# Editing a nanobody against a DUF1330 domain-containing protein

The target is a DUF1330 domain-containing protein: MTQTNAIILSFDADKAEEFERLFEKEVLPLWRRFKAEGKFVSASLTPVQDGNQGKRGVRDYILHVEVPSMSEHEAFDTNPDFTRFLPKAQEMQVAEPLVFLGQTLFQV

The starting nanobody, numbered sequentially rather than by an antibody scheme: QLQLVESGGGLVQAGGSLRLSCTASGSTYLMGWFRQGPGKEREFVAYITSSDGTTYYADSVKGRFTISRDNAKNTLYLQMNSLKSEDTAVYYCAALIRPGWGWFVWGKGTRVTVSS

The predicted pose of the binder on its target:
């Protein structure tokens, strides 16, 4: 069974474009490498366009990663490129992320 | 809320050694050290995983610094040897509580000054 990490990220809307550029520069190459090495089954970052339209000045994102096991998850979390990126992103976030981890029951 | 309390900073001569400590008030997924030198951005120093104790180091400190953890005391250590003036900084303990896009929790920092 694979594992899902599903995360809701909330950013200052004024900094959303800066966050997206930083992510593309510093994280997306690492995502591509992990996918190519078979350490990620899939990964995506999606700006929320509709839903619980909750707060002015806040941009929400859906982050979804599927991994073969927890060890691949830990390998990404401890990669120096990611751990260097994460504090920079935190400065643009307006709240702690909502994080959901689980074993994938069904997948096509 | 998780709280991190650092200690052990001080004034030390170049070539000397210093040991920093950080006590966490609860469970962590990943703990580590960052530092911010005068006029510089905060930078990664070292971290250790809670799962199996795997360590990672910035290139600038490899071979000189050792990170370790005492799980019974919930305490993180940084042994700093062969200190250089470039190591002068405020050292921050940092932790992630959960895997994935964790939220860094930061300590207040402890100052290390390396003099010639």

Every structure and effect on binding below is a prediction model's best guess, not a measurement.

## The binder's CDR3 loop and the target's helices

The first design makes two edits to the binder, T49->V and W101->P. T49 rests against target T78. W101, in the CDR3 loop, sits among the target's hydrophobic I7, L9, F19, F23, L63, F82, F85, L86 and A89, and hydrogen bonds to Q93. If both edits were made, binding would probably be improved, and this design becomes the running best.

V49 keeps the T78 contact, while P101 lies against target P97 and V99. Binder Y56 trades target T78 for P80, and binder P99 trades target L101 for M70. Proline may stiffen the loop usefully, but the contacts don't explain why giving up so much packing pays, and neither edit can be credited alone.

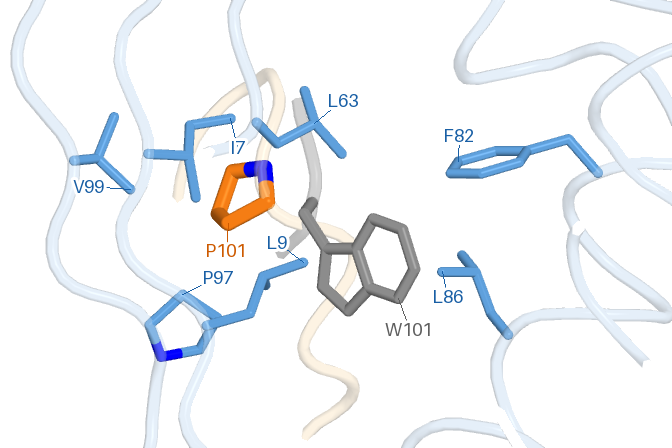
W101->P, with the old side chain in gray, the new one in orange, and target residues including I7, L86, P97 and V99 in blue. Throughout, dashed lines are the polar contacts of just the one model drawn; the text follows the consensus of the predictions, so the two can differ.

Building on that pair, the next design adds V49->E, G100->Y and F104->Y. V49 touches target T78, and the backbone of G100 hydrogen bonds to target D77. F104 lies on target L86 and P87, with a backbone hydrogen bond to Q90. Adding these edits should make binding far weaker. The binder has no reliable predicted placement, so there are no new contacts to read. Possibly E49 is repelled by the target's acidic E74 and D77.

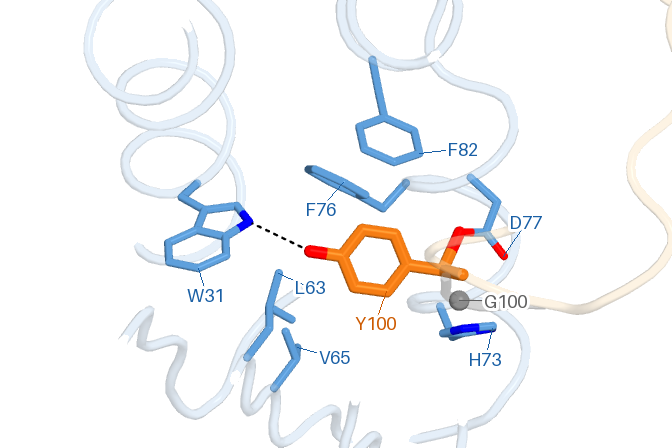
G100->Y, with target residues including H73, F76, D77 and F82.

Another design combines P99->S, G100->L and F104->R, at positions that meet target M70, D77 and the L86/P87 patch, respectively. When they are introduced, the predicted complex is far weaker and its geometry uncertain. A charged arginine is plausibly a poor substitute for a phenyl ring on leucine and proline.

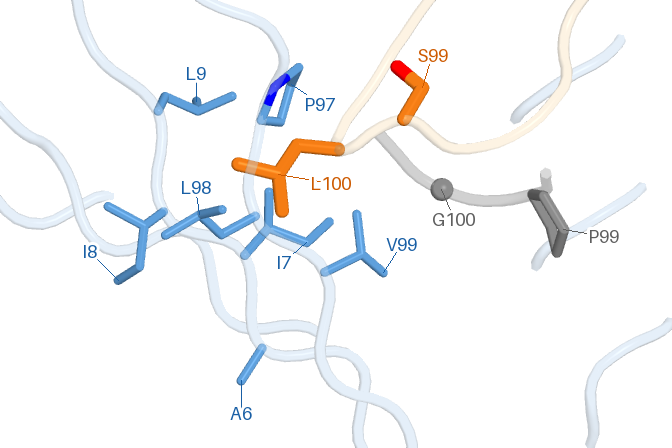
G100->L and P99->S laid onto the running best's pose, with target residues including I7, P97 and V99.

Next come G102->L, W103->L and F104->T. G102 only grazes target L86 and Q90, W103 spreads over target Q90, Q93, A95, E96 and P97, and F104 covers the neighboring patch. Predicted binding by this variant trails far behind the running best, with no settled pose. Losing two adjacent rings probably strips away much of the loop's packing surface.

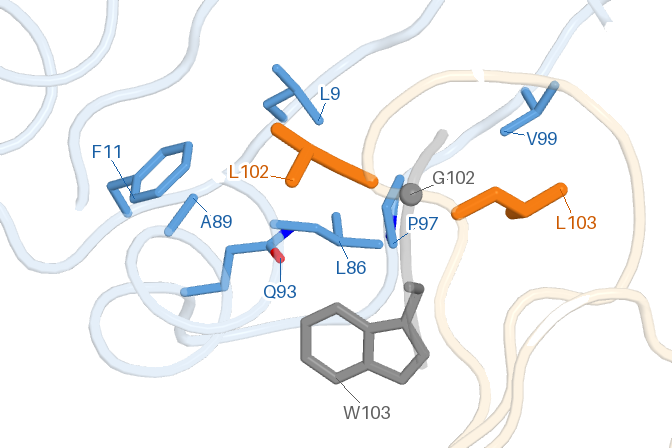
W103->L and G102->L, with target residues including L86, Q93 and P97.

## Around target T78 and P87

L30->A and F104->N alter two separate contacts, the binder's leucine on target T78 and its phenylalanine on target L86 and P87. If these edits were made, binding would probably be severely compromised. No dependable interface emerges. Alanine has less reach and asparagine is polar, so both sites may lose nonpolar contact.

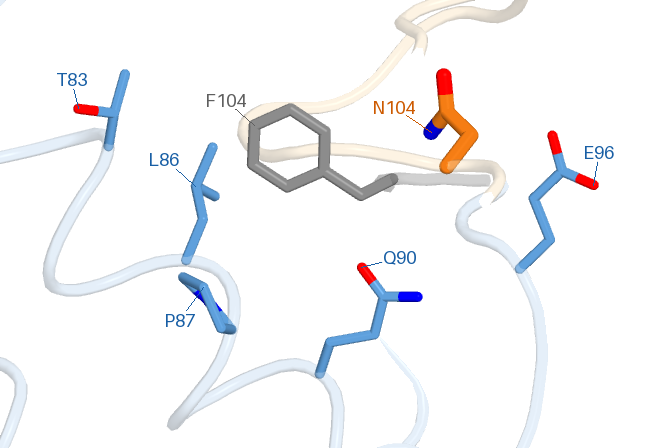
F104->N laid onto the running best's pose, with target T83, L86, P87, Q90 and E96.

Y29->P and Y47->T replace two binder tyrosines. Y29 leans on target E74 and D77, while Y47 touches target T78 and T83 and hydrogen bonds to the T78 backbone. Adding this pair should make binding much weaker, and the model cannot place the binder with confidence. Threonine is likely too short to reproduce the tyrosine's hydrogen bond, and proline may distort the binder's first loop.

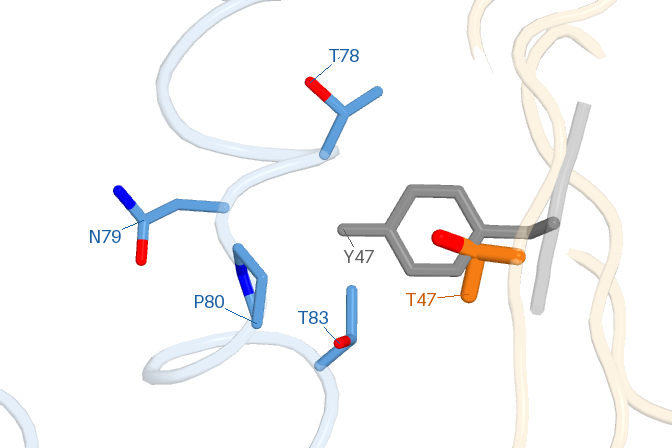
Y47->T, with target T78, N79, P80 and T83.

The following design carries V49->H, Y56->V and P99->T, whose original side chains touch target T78, P80 and M70, in that order. When these edits are introduced, the modelled complex is much weaker, with no clear arrangement. Histidine might crowd T78 and valine might fall short of P80, though the three effects cannot be separated.

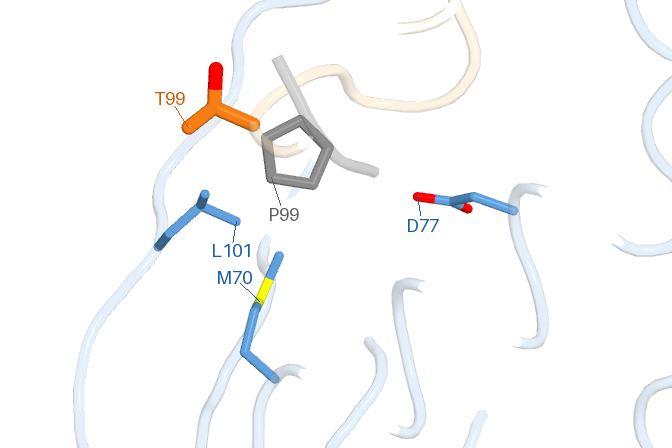
P99->T, with target M70, D77 and L101.

## Target D77 and the surrounding surface

Y29->W and G100->Q both concern target D77, which Y29 touches along with E74, and which G100 holds through a backbone hydrogen bond. Predicted binding by this variant resembles that of the running best, so the edits are not kept.

W29 covers target E74, D77 and T78. Q100 hydrogen bonds to target H73 and D77 and rests against H73 and V99, while binder L30 loses its contact with T78. The gains and losses may cancel. In this combination, at least, position 29 accepts a larger ring and position 100 need not be glycine.

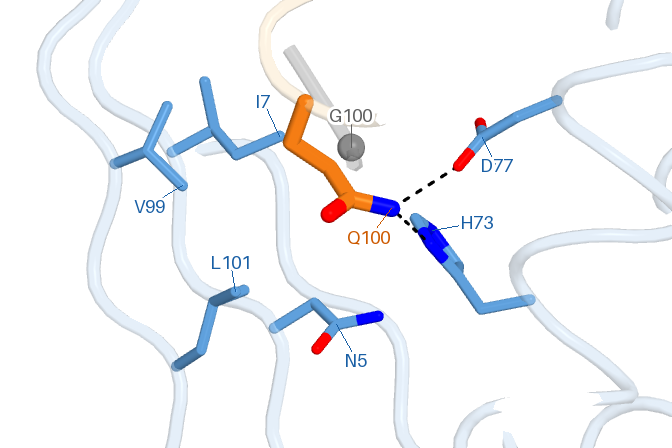
G100->Q, with target residues including H73, D77 and V99.

Y56->Q and F104->S put polar side chains in place of the rings on target P80 and on target L86 and P87. If they were made, binding would probably be badly compromised. The binder's position is unresolved. Aromatic rings stack well against proline, and this design may forfeit two such pairings.

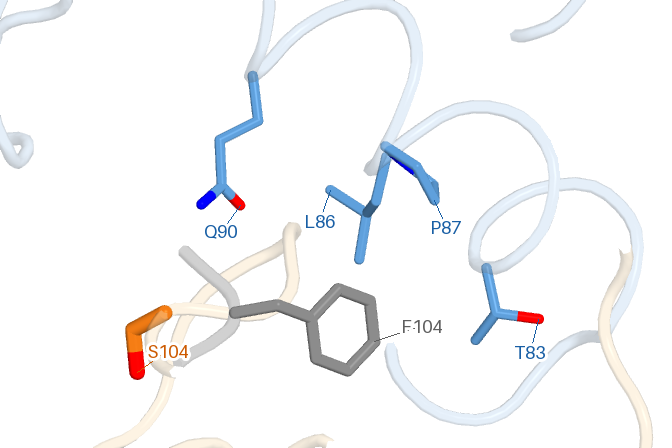
F104->S laid onto the running best's pose, with target T83, L86, P87 and Q90.

V49->S and R98->P change the binder's valine on target T78 and the arginine that forms a salt bridge with target E96. Adding them should make binding far weaker, and no trustworthy pose results. Proline cannot make that salt bridge and also restricts the backbone, either of which could contribute.

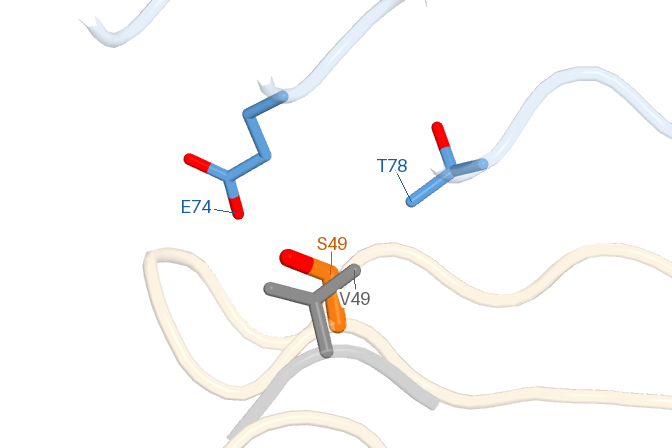
V49->S laid onto the running best's pose, with target E74 and T78.

Next, Y56->L, P99->M and F104->Q replace the residues touching target P80, M70 and the L86/P87 patch. When they are introduced, the complex is predicted to be far weaker, and its contacts cannot be assigned. The first two positions get hydrophobic side chains, but glutamine likely suits the nonpolar patch poorly.

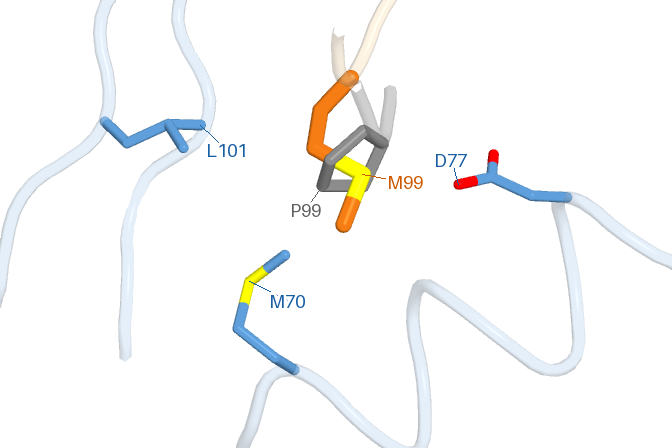
P99->M laid onto the running best's pose, with target M70, D77 and L101.

Y29->I and V49->G act along one target helix, where Y29 meets E74 and D77 and V49 meets T78. Computed binding by this variant trails the running best, plainly though less steeply than in the previous design. The pose is again uncertain. Isoleucine lacks a flat face and glycine has no side chain, so the helix is probably less well covered.

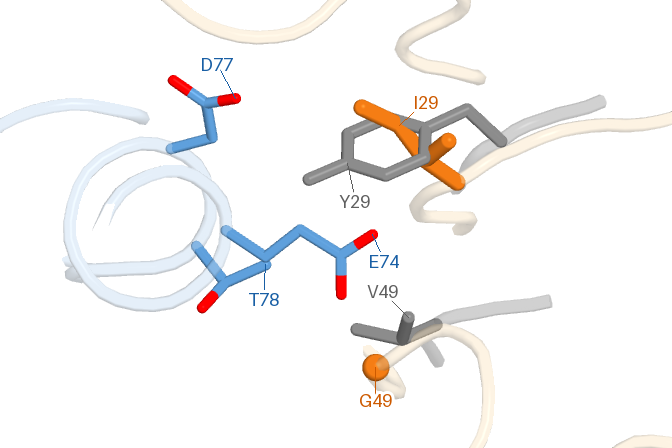
Y29->I and V49->G, with target E74, D77 and T78.

## The acidic flanks at target E74 and E96

P101->W, W103->Y and F104->D restore the starting tryptophan at 101 and change both nearby rings. P101 touches target P97 and V99, W103 lies along target Q90 to P97, and F104 sits on target L86 and P87. If these edits were made, binding would probably be greatly compromised. No convincing complex is modelled. A negative charge on the nonpolar patch is one likely cost, and undoing the proline may be another.

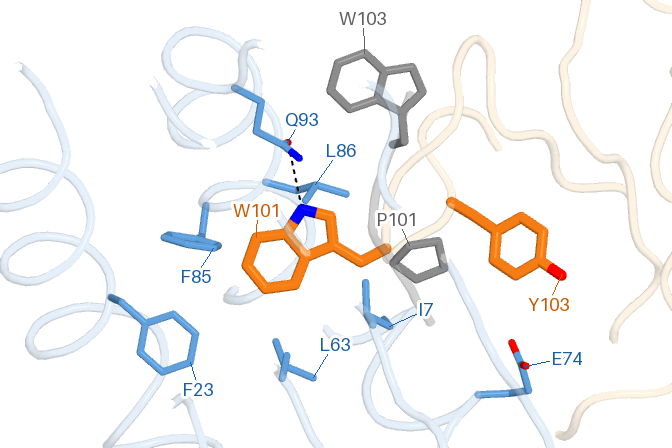
P101->W and W103->Y, with target residues including I7, F23, L86 and Q93.

V49->H and D52->R pair a binder position that touches target T78 with one that has no consistent target contact. Adding them should make binding much weaker, leaving the binder without a defined placement. A positive charge might seem welcome near the target's acidic helix, but any benefit may be outweighed by a poor fit of histidine at 49.

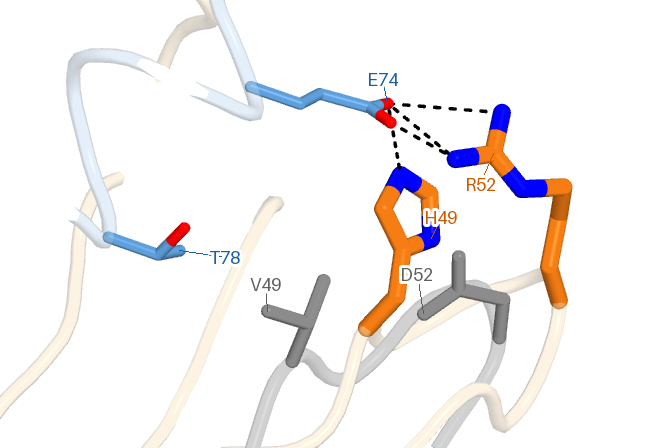
V49->H and D52->R, with target E74 and T78.

W103->E and F104->R put charges in place of the two binder rings that span the target from L86 to P97. When they are introduced, the expected complex is far weaker, with no reliable geometry. Beyond the lost aromatic packing, the new glutamate could be repelled by target E96.

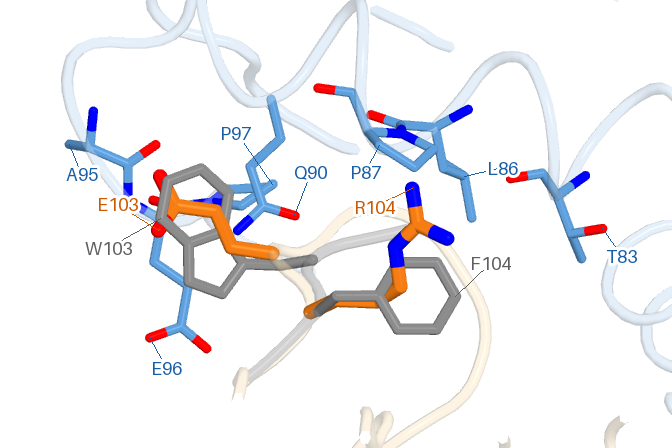
F104->R and W103->E laid onto the running best's pose, with target residues including L86, P87, Q90 and E96.

S51->G and D52->F sit at the rim, where S51 just brushes target E74 and D52 has no regular partner. Predicted binding by this variant falls far short of the running best, and the pose is unresolved. The contacts don't explain this. Perhaps these residues help shape their own loop.

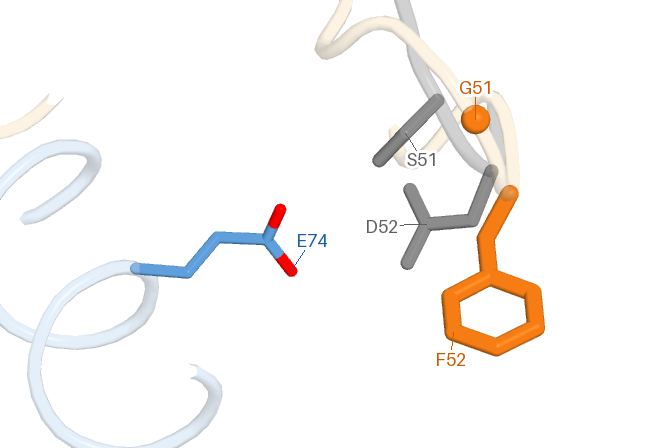
D52->F and S51->G, with target E74.

Y29->N removes the ring beside target E74 and D77, and its companion edit, F104->Y, adds a hydroxyl to the ring on target L86 and P87. If both were made, binding would probably be sharply compromised. The model offers no firm contacts. Even a hydroxyl may be unwelcome at 104, although losing the ring at 29 could also account for the drop.

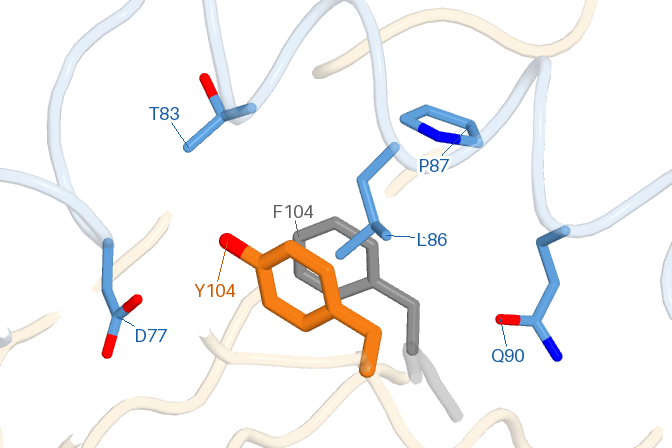
F104->Y, with target D77, T83, L86, P87 and Q90.

Y29->N appears again with G100->D, so both edits fall on residues that contact target D77. Adding them should make binding far weaker, and the binder's placement stays in doubt. Besides the missing ring, an aspartate at 100 would probably sit uncomfortably close to the like charge of D77.

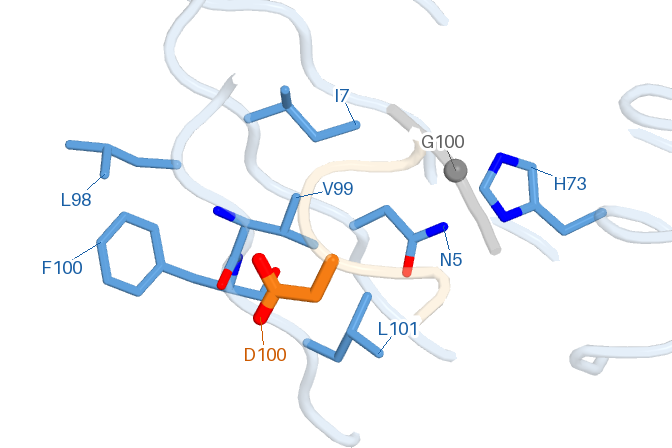
G100->D laid onto the running best's pose, with target residues including H73, V99 and L101.

Another design combines P99->S, G100->R and W103->Y. P99 touches target M70, the G100 backbone bonds to target D77, and W103 covers target Q90, Q93, A95, E96 and P97. When these edits are introduced, the predicted complex is far tighter, and this becomes the running best.

S99 only skims target V99, R100 forms a salt bridge with target E96, and Y103 keeps the tryptophan's partners except A95. Binder R98, previously paired with E96, now bridges to target E74 and rests on M70, while binder L96 gains contact with target D77. The likely advantage is that each acidic flank now has its own arginine, perhaps helped by a more flexible backbone at 99. No edit is isolated, however, and both P99->S and W103->Y also appear in designs that fare poorly, each time alongside a change to F104.

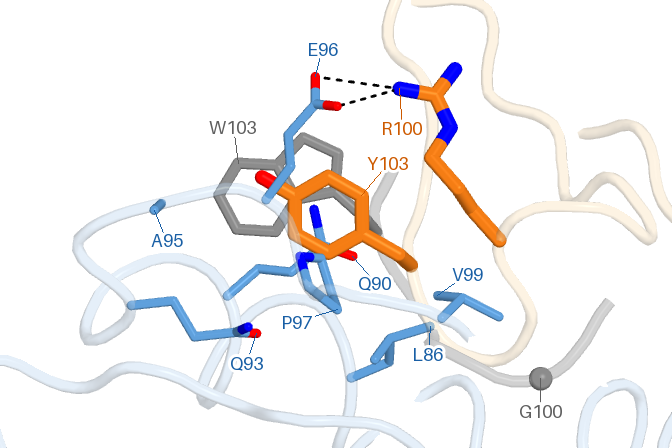
W103->Y and G100->R, with target residues including Q90, Q93, E96 and P97.

## The whole interface

The best design overall carries T49->V, P99->S, G100->R, W101->P and W103->Y. It is predicted to bind far better than the starting nanobody, with a confidently modelled interface.

Its sequence is: QLQLVESGGGLVQAGGSLRLSCTASGSTYLMGWFRQGPGKEREFVAYIVSSDGTTYYADSVKGRFTISRDNAKNTLYLQMNSLKSEDTAVYYCAALIRSRPGYFVWGKGTRVTVSS

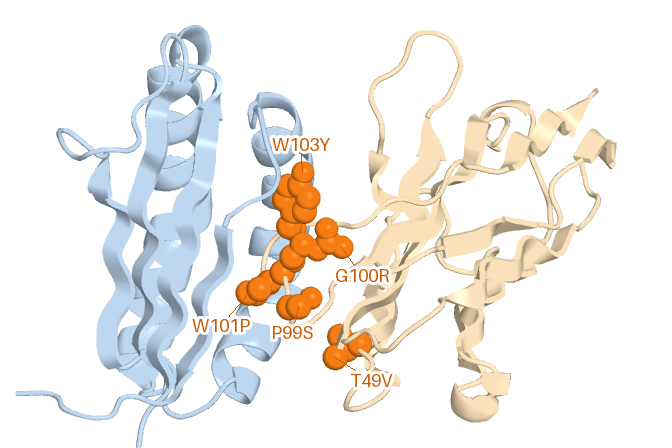
The whole final complex, with the target in pale blue, the binder in pale orange and the side chains that differ from the start as orange spheres.

The predictions favor a binder that lays aromatic and nonpolar side chains along the target's helices. Binder F104 covers target T83, L86 and P87, with binder F34 and W106 also meeting P87. Binder Y29, L30, Y47 and V49 surround target T78, and Y56 rests on target P80. Position 29 seems to want a ring, either tyrosine or tryptophan, and position 49 a small branched side chain.

In CDR3, they favor arginines at 98 and 100 to pair with target E74 and E96, accompanied by serine at 99. Proline suits 101, against target H73 and V99, and an aromatic ring suits 103, along target Q90 to P97. The backbones of binder G102 and F104 add hydrogen bonds to target D77 and Q90.

The clearest thing to avoid is replacing F104, since every design that does so is predicted to bind far worse, even with tyrosine. The predictions also disfavor losing the rings at 29, 47, 56 or 103, putting acidic residues at 49, 100 or 103, and disturbing R98 or the S51/D52 pair. Because these edits always come in combinations, each warning is a pattern across designs, and the cost of any single change remains uncertain.